The binder covers a stretch of beta strands and an adjoining loop on sporulation protein YabP from Oscillospiraceae, a surface where nonpolar side chains lie among charged ones. All structures and binding effects described here come from computation, not measurement.

Target sequence: MSEALMHDIVIENRKRLSATGIQNVDSYEDDCIVAQSECGEIVIKGHELKISRLSVETGDMTVDGNIDSVSYNAPKVSGSFFSRVFK

Starting antibody Fv: VH: EVTLKESGPALVKPTQTLTLTCTFSGFSMDFDVIEAGWIRQPPGKALEWLANIIGKEVKAYNPSLKNRLTISKDTSKNQVVLTMTNMDPVDTATYYCARVYAGQYAVWGQGTMVTVSS VL: DIQMTQSPSSLSASVGDRVTITCLASEDIEGYLAWYQQKPGKAPKLLIYAASNLESGVPSRFSGSGSGTDYTLTISSLQPEDFATYYCQQDYDLEYTFGGGTKVEIK

Modelled complex:
């Protein structure tokens, strides 16, 4: 709670992405995964993307597939209203 | 402590759609973060995984049954819902819901027996 | 999907015996494996998670080991209350699979 939830991403061989500090997954398609994190909205693009592990309680996510890009967007609603409800 | 209770019909006719609900209580976190799954067990047979839901958007289904299964959350009622279409007598089983934590089923409901017959 | 082959399908043993149940995965599951105990007429109960971690409240005579594709549940000294069916389950990915179960009967 009071400790900052750290957000890290590790991409192995562009075939596996492991992330921490994941708050929610907003969209899940085989070419695009959109998730909310402590550091904003994450957009993962690629092909044959599959979430192989996910726990929103612990904030862990693993994505397998062919990863083309990972980008961060300013969150539309993340880290504002919803995060305060959890604190 | 988190508790779960399955509910739904005890009898279903072949070809009908089964809808089961799993009602969660005793939790202190936002229901949207709760992770859950459904497992069934035909009488005298092994456990068979059906579906998981993590959050609201991430869902996984048993590949041999995925065309017949839908899992969803009803946040207003603290329920996880399983729908299974085109029921057949071979689908007669006890159906369990369970709470997922870090990949394992830490808390199980009591199970509900569903019989499919004419 | 990942297939889990559990053996034996059943066994009988005496109180005090060391019992070993094995679970073979069709591919490397990196230790993402759980063991459950189910008594007749009851829901399954989690015993072991992440291959070797004992769930709170589970007697220490239960242990898990293994890596890669080969995993083992051991009961070091079988007790009468251990009559049950035991299941392994992989959670390497979100499409979980269970083993076929091992029925343990006490002589």
């Amino acid at each position: 709670m009071s400790e900052a939830l750290m957000h890290d991403i590790v991409i192995e061989n562009r075939k596996r992405l492991s992330a921490t500090g994941i708050q929610n997954v907003d969209s899940y398609e085989d070419d695009c995964i959109v998730a909310q994190s402590e550091c904003g909205e994450i957009v993962i693009k690629g092909h044959e993307l599959k979430i192989s592990r996910l726990s929103v309680e612990t904030g862990d996510m693993t994505v397998d597939g062919n990863i083309d890009s990972v980008s961060y967007n300013a969150p539309k609603v993340s880290g504002s209203f919803f995060s305060r409800v959890f604190k | 402590e988190v508790t779960l209770k399955e509910s739904g019909p005890a009898l279903v006719k072949p070809t009908q759609t089964l809808t089961l609900t799993c009602t969660f209580s005793g939790f202190s976190m936002d229901f949207d973060v709760i992770e859950a799954g459904w497992i069934r067990q035909p009488p005298g047979k092994a456990l068979e995984w059906l579906a998981n839901i993590i959050g609201k958007e991430v869902k996984a289904y048993n590949p041999s049954l995925k065309n017949r299964l839908t899992i969803s959350k009803d946040t207003s009622k603290n329920q996880v819902v399983l729908t299974m279409t085109n029921m057949d007598p071979v689908d007669t089983a006890t159906y369990y819901c369970a709470r997922v934590y870090a990949g394992q089923y830490a808390v199980w409901g009591q199970g509900t027996m569903v019989t499919v017959s004419s | 999907d990942i297939q889990m082959t559990q053996s034996p399908s059943s066994l009988s043993a005496s109180v005090g015996d060391r019992v070993t149940i094995t679970c073979l995965a069709s591919e490397d599951i990196e230790g993402y494996l759980a063991w459950y105990q189910q008594k007749p007429g009851k829901a399954p109960k989690l015993l072991i998670y992440a291959a070797s971690n004992l769930e709170s409240g589970v007697p220490s005579r239960f242990s898990g080991s293994g890596s890669g594709t080969d995993y083992t549940l051991t009961i070091s000294s079988l007790q009468p209350e251990d009559f049950a069916t035991y299941y392994c389950q992989q959670d390497y990915d979100l499409e979980y699979t269970f083993g076929g179960g091992t029925k343990v009967e006490i002589k």

Binder residues carry H: for the heavy chain or L: for the light chain, and target residues have no prefix. Numbering is sequential along each chain. Each mutant is built on, and compared with, the best design so far, called the reference.

## Mutant 1: CDR-H1 and CDR-H2

What happens on changing H:methionine 29 to leucine, H:isoleucine 54 to leucine and H:glutamate 57 to valine? H:Met29 grazes Glu57, H:Ile54 rests against Leu54 and Val56, and H:Glu57 lies against Asp26.

The mutant ranks lower. It cannot be placed confidently on the target, so contacts offer no explanation.

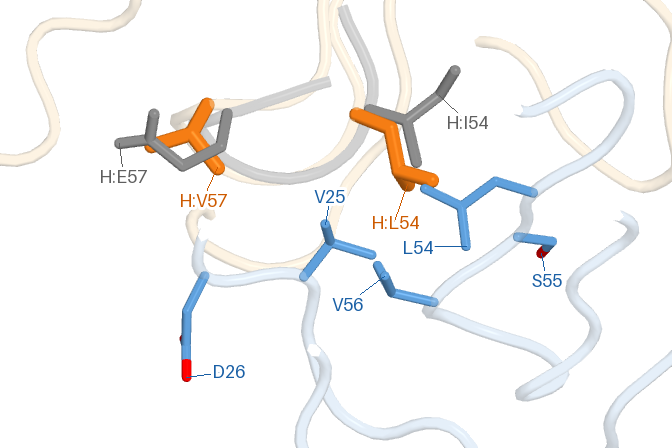
H:isoleucine 54 to leucine and H:glutamate 57 to valine, overlaid on the reference pose near Asp26, Leu54 and Val56, with old side chains gray, new ones orange and target residues blue. Throughout, dashed lines are the polar contacts of just the one model drawn; the text goes by what most predictions agree on, which may be fewer bonds.

## Mutant 2: CDR-H2 and CDR-L3

How does the design fare with H:valine 58 to aspartate, L:aspartate 91 to threonine and L:leucine 94 to valine? H:Val58 nestles among Val25, Tyr28, Ile51 and Leu54, L:Asp91 forms a salt bridge with Arg53, and L:Leu94 lies along Ile51 to Arg53.

Predicted affinity is lower, and no reliable pose emerges. A charge in a nonpolar patch, a lost salt bridge and a shorter side chain could each contribute.

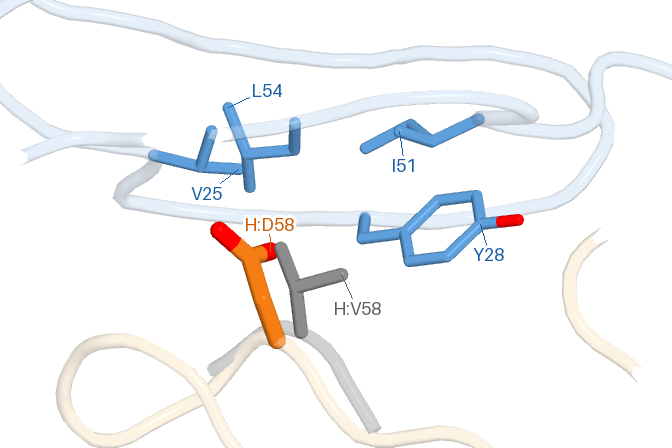
H:valine 58 to aspartate, overlaid on the reference pose among Val25, Tyr28, Ile51 and Leu54.

## Mutant 3: Light position 93

L:Asp93 in CDR-L3 pairs with the charge of Lys50 and touches Ser52. What follows from changing L:aspartate 93 to isoleucine?

Predicted affinity is far higher, and this mutant becomes the reference. L:Ile93 gives up the salt bridge but stays against Ser52 and hydrogen-bonds to it, backbone to backbone. L:Tyr92 gains contacts with Ser52 and Asp64, while CDR-H2 loses some packing. Beta-branched isoleucine prefers an extended backbone, which may help align the loop with the target strand.

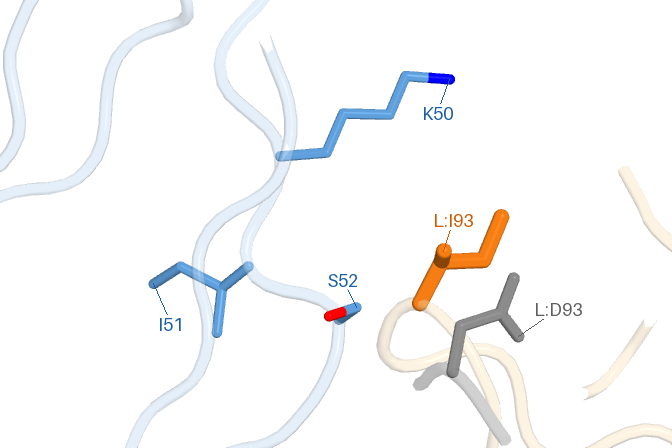
L:aspartate 93 to isoleucine, beside Lys50, Ile51 and Ser52.

## Mutant 4: Heavy position 35

In this reference, H:Glu35 of CDR-H1 only brushes Leu54 and Glu57. What does shortening H:glutamate 35 to aspartate do?

The calculation disfavors it. H:Asp35 scarcely reaches Ser55 and Val56. Although H:Val58 regains Tyr28, the newly formed contacts of L:Tyr92 and L:Ile93 disappear, which may account for the drop.

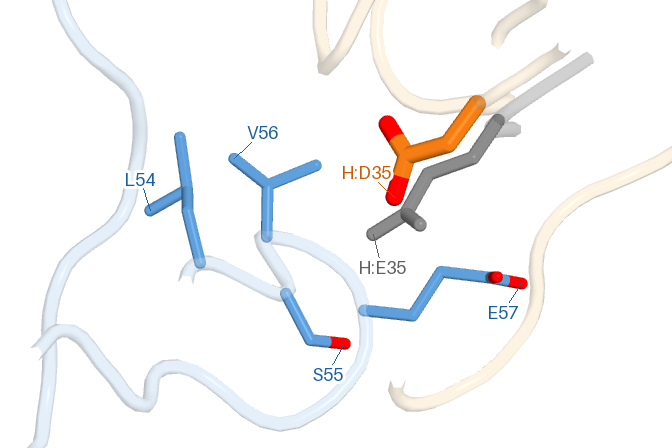
H:glutamate 35 to aspartate, near Leu54 through Glu57.

## Mutant 5: Three glutamates

What if the edits are H:glutamate 35 to arginine, H:glutamate 57 to aspartate and L:glutamate 30 to serine? H:Glu35 skims Leu54 and Glu57, H:Glu57 skims Val25, and L:Glu30 forms a salt bridge with Arg16.

This mutant ranks far lower and has no dependable pose. Arginine may be too bulky here, or the lost bridge may matter, but the effects cannot be separated.

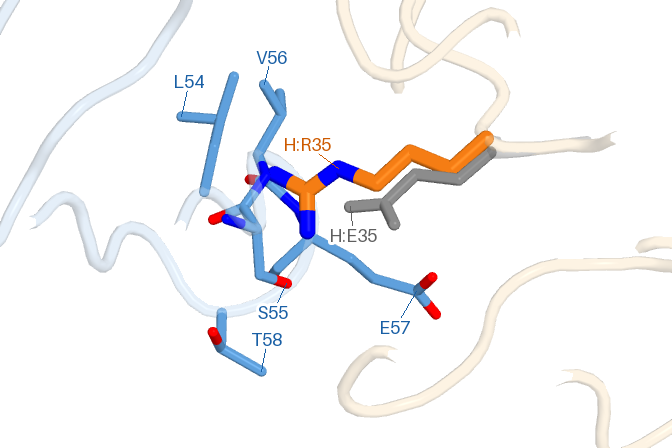
H:glutamate 35 to arginine, overlaid on the reference pose near Leu54 through Thr58.

## Mutant 6: Along CDR-H2

How do H:isoleucine 54 to leucine, H:glutamate 57 to valine and H:alanine 60 to arginine work together? H:Ile54 contacts Leu54, H:Glu57 just reaches Val25, and H:Ala60 has no consistent partner.

Together they lower predicted affinity. H:Leu54 meets Leu54 and Val56, H:Val57 meets Val25 and Asp26, and H:Arg60 stays unengaged. The added packing leaves the result unexplained.

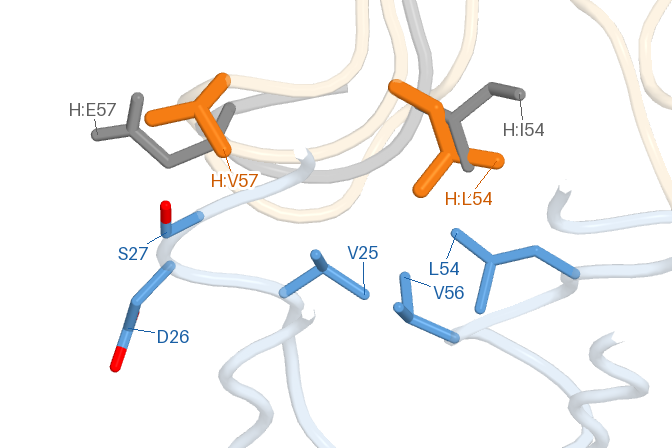
H:isoleucine 54 to leucine and H:glutamate 57 to valine, with Val25, Asp26, Leu54 and Val56.

## Mutant 7: Across three loops

What comes of H:valine 33 to isoleucine, H:lysine 56 to isoleucine and L:tyrosine 32 to proline? H:Val33 sits against Val56 and L:Tyr32 against Arg53, while H:Lys56 makes no lasting contact.

The combination ranks lower. H:Ile33 extends to Glu57, H:Ile56 remains free, and L:Pro32 still touches Arg53. These contacts show no clear cause, though proline could strain CDR-L1.

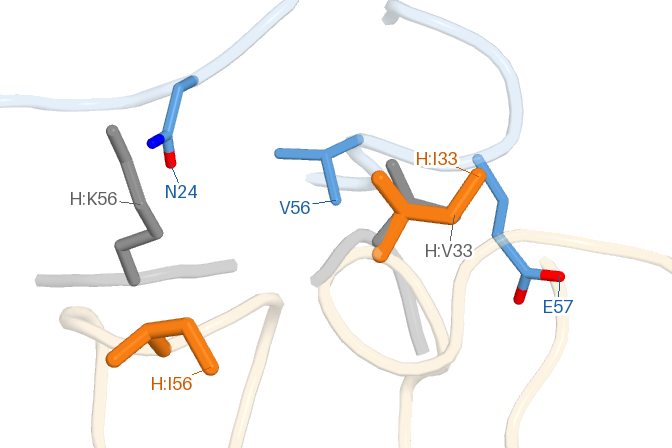
H:valine 33 to isoleucine and H:lysine 56 to isoleucine, with Asn24, Val56 and Glu57.

## Mutant 8: Heavy position 57

H:Glu57 makes only a glancing contact with Val25. Does changing H:glutamate 57 to isoleucine matter?

Predicted affinity is about the same, so the reference stays. H:Ile57 lies across Val25, Asp26 and Ser27, and H:Lys56 forms a salt bridge with Asp26. However, H:Val33 leaves Val56 and the light chain loses its bonds to Arg16, so gains and losses may cancel.

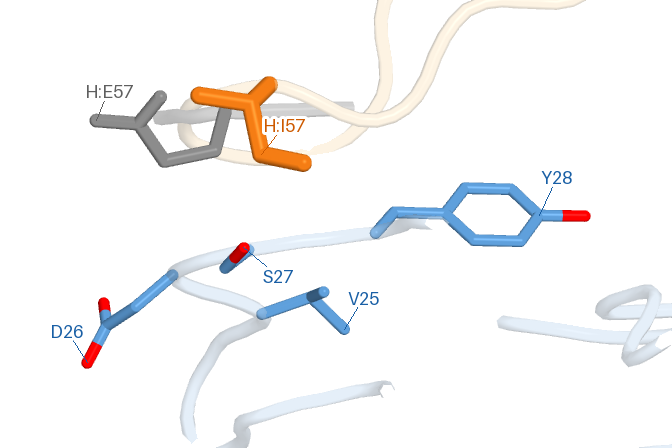
H:glutamate 57 to isoleucine, alongside Val25 through Tyr28.

## Mutant 9: Heavy positions 35, 54 and 57

What about combining H:glutamate 35 to aspartate, H:isoleucine 54 to tyrosine and H:glutamate 57 to isoleucine? H:Ile54 rests on Leu54, while H:Glu35 grazes Leu54 and Glu57, and H:Glu57 grazes Val25.

The mutant ranks far higher, and all three edits pass into the new reference. H:Asp35 hydrogen-bonds to the backbone of Val56 and Glu57, H:Tyr54 covers Leu54, and H:Ile57 spans Val25 to Ser27. H:Asp32 now bonds to Asn24 and H:Lys56 to Asp26, though the bonds to Arg16 are lost.

Neither the aspartate nor the isoleucine helps alone. Tyrosine may seat the heavy chain so that both become useful, but it is not tested by itself, so the credit belongs to the combination.

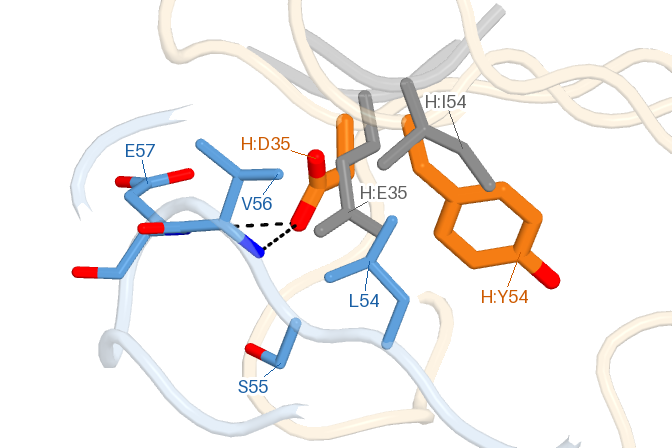
H:glutamate 35 to aspartate and H:isoleucine 54 to tyrosine, beside Leu54 through Glu57.

## Mutant 10: CDR-H3 and CDR-L3

Where do H:tyrosine 101 to phenylalanine, H:alanine 102 to arginine and L:aspartate 91 to arginine lead? H:Tyr101 leans on Glu57 and Thr58, H:Ala102 brushes Ser55 and Thr58, and L:Asp91 pairs with Arg53.

They are disfavored by the calculation. H:Phe101 keeps only Glu57, H:Arg102 meets Thr58, and L:Arg91 hardly reaches Arg53. Replacing a salt bridge with like charges is a plausible cause.

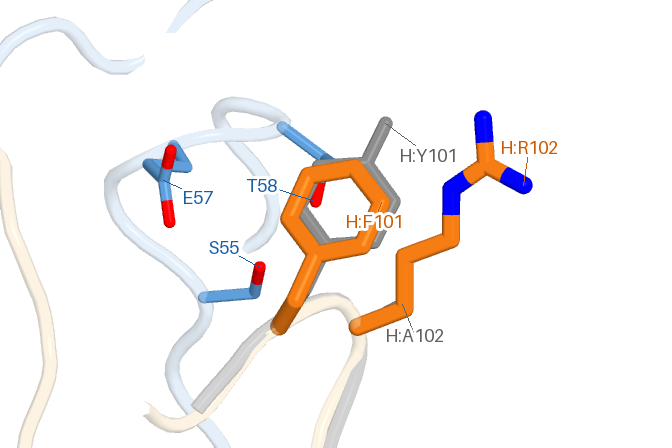
H:tyrosine 101 to phenylalanine and H:alanine 102 to arginine, with Ser55, Glu57 and Thr58.

## Mutant 11: Smaller side chains

What is the effect of H:tyrosine 54 to valine, H:lysine 56 to serine and L:glutamate 95 to aspartate? H:Tyr54 contacts Leu54, H:Lys56 engages Asn24 and Asp26, and L:Glu95 skims Lys50.

Predicted affinity is far lower. H:Val54 still touches Leu54 and L:Asp95 gains a salt bridge with Lys50, but H:Ser56 has no partner. H:Asp32 also releases Asn24, and H:Asp35 releases Val56, suggesting that the larger CDR-H2 residues help position CDR-H1.

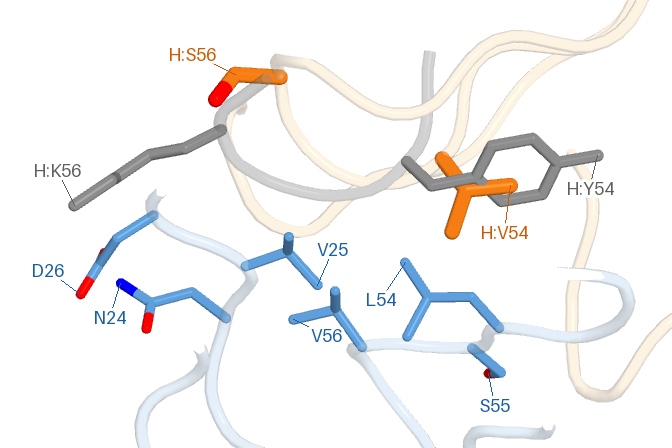
H:tyrosine 54 to valine and H:lysine 56 to serine, with Asn24, Asp26 and Leu54.

## Mutant 12: Heavy position 100

H:Val100 in CDR-H3 just reaches Glu57. What does lengthening H:valine 100 to leucine bring?

The ranking is essentially unchanged, and the edit is not kept. H:Leu100 likewise only grazes Glu57. Despite new bonds elsewhere to Ser55 and Arg16, this side chain seems peripheral.

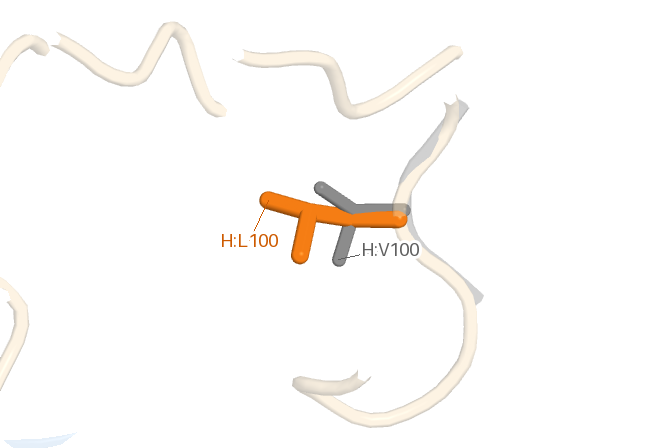
H:valine 100 to leucine, with no target residue near enough to draw.

## Mutant 13: Three charged positions

How does the design respond to H:aspartate 35 to lysine, H:arginine 99 to proline and L:aspartate 91 to phenylalanine? H:Asp35 bonds to the target loop's backbone, while H:Arg99 and L:Asp91 form salt bridges with Glu57 and Arg53, respectively.

The calculation strongly disfavors this mutant and finds no trustworthy pose. Losing complementary polar groups on both chains probably contributes, and proline may also distort CDR-H3.

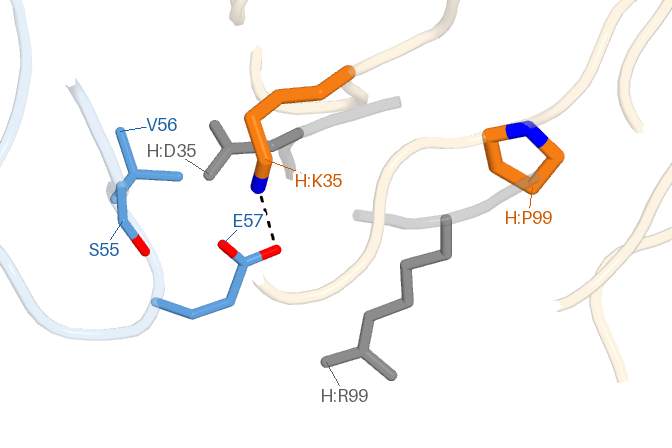
H:aspartate 35 to lysine and H:arginine 99 to proline, with Ser55, Val56 and Glu57.

## Mutant 14: Heavy positions 29, 55 and 56

What results from H:methionine 29 to arginine, H:glycine 55 to serine and H:lysine 56 to histidine? H:Met29 now rests on Glu57, H:Gly55 brushes Asn24 and Val56, and H:Lys56 holds Asn24 and Asp26.

The mutant ranks far lower. H:Ser55 hydrogen-bonds to Asn24 and meets Val56, but H:Arg29 disengages and H:His56 only skims Asn24. As in mutant 11, replacing the lysine coincides with lost CDR-H1 contacts, hinting that its salt bridge matters in this reference.

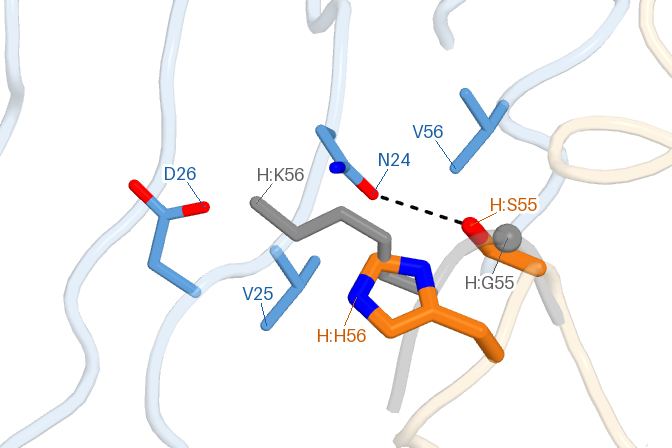
H:lysine 56 to histidine and H:glycine 55 to serine, with Asn24, Asp26 and Val56.

## Mutant 15: Heavy position 33

H:Val33 lies against Val56. What happens on changing H:valine 33 to histidine?

Predicted affinity holds about level, and the reference stays. H:His33 keeps Val56 and adds a hydrogen bond to the backbone of Gln23. That bond may only repay the cost of taking the polar ring out of water.

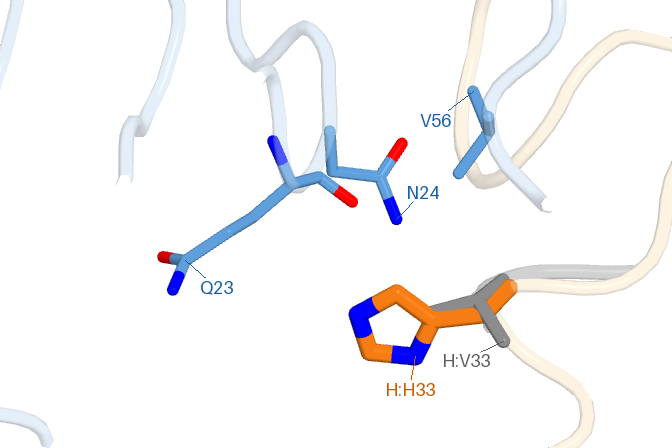
H:valine 33 to histidine, near Gln23, Asn24 and Val56.

## Mutant 16: Serine in CDR-H2

H:Ile57 stretches over Val25, Asp26 and Ser27. How does H:isoleucine 57 to serine compare?

It ranks lower. H:Ser57 hydrogen-bonds to the backbone of Val25 but gives up the broader packing, which appears to be worth more in this setting.

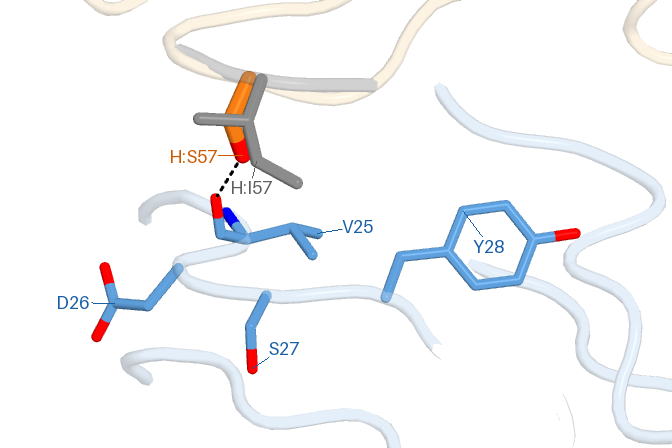
H:isoleucine 57 to serine, alongside Val25 through Tyr28.

## What the predictions favor

The best design overall is mutant 9, which ranks far higher than the start and has a confidently predicted interface. It carries L:aspartate 93 to isoleucine, H:glutamate 35 to aspartate, H:isoleucine 54 to tyrosine and H:glutamate 57 to isoleucine.

Final sequence: VH: EVTLKESGPALVKPTQTLTLTCTFSGFSMDFDVIDAGWIRQPPGKALEWLANIYGKIVKAYNPSLKNRLTISKDTSKNQVVLTMTNMDPVDTATYYCARVYAGQYAVWGQGTMVTVSS VL: DIQMTQSPSSLSASVGDRVTITCLASEDIEGYLAWYQQKPGKAPKLLIYAASNLESGVPSRFSGSGSGTDYTLTISSLQPEDFATYYCQQDYILEYTFGGGTKVEIK

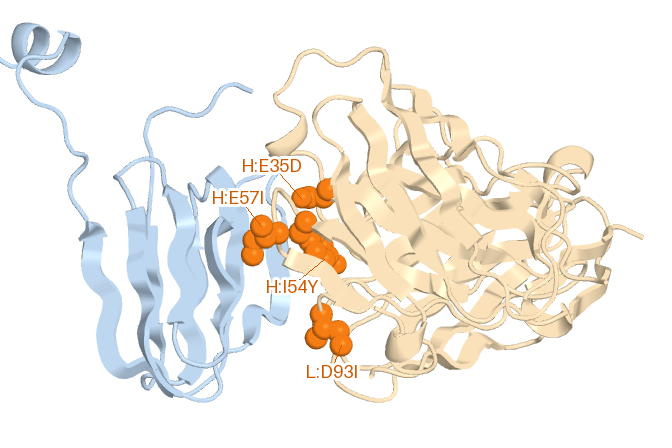
The whole final complex, with the target pale blue, the binder pale orange and side chains that differ from the start as orange spheres.

On the heavy chain, the predictions favor nonpolar and aromatic side chains over the target strands: H:Tyr54 on Leu54, H:Ile57 along Val25 to Ser27, and H:Val58 among Val25, Tyr28, Ile51 and Leu54. In that company, the short acid H:Asp35 suits the backbone of Val56 and Glu57. Complementary charges surround this core, with H:Lys56 facing Asp26, H:Arg99 facing Glu57 and L:Asp91 facing Arg53, although none is tested alone.

On the light chain, they favor L:Leu94 along Ile51 to Leu54 and isoleucine over aspartate at position 93. L:Ile93 makes no steady contact in the final model, so its role may be to shape the loop. The bonds to Arg16 appear dispensable.

The predictions argue against combinations that break the core charge pairs, put a charge at H:Val58, place a long base at H:Asp35 or introduce proline into contacting loops. They also disfavor shrinking the CDR-H2 side chains that meet the target. An extra contact does not reliably raise predicted affinity, so each edit is best judged by how the whole interface responds.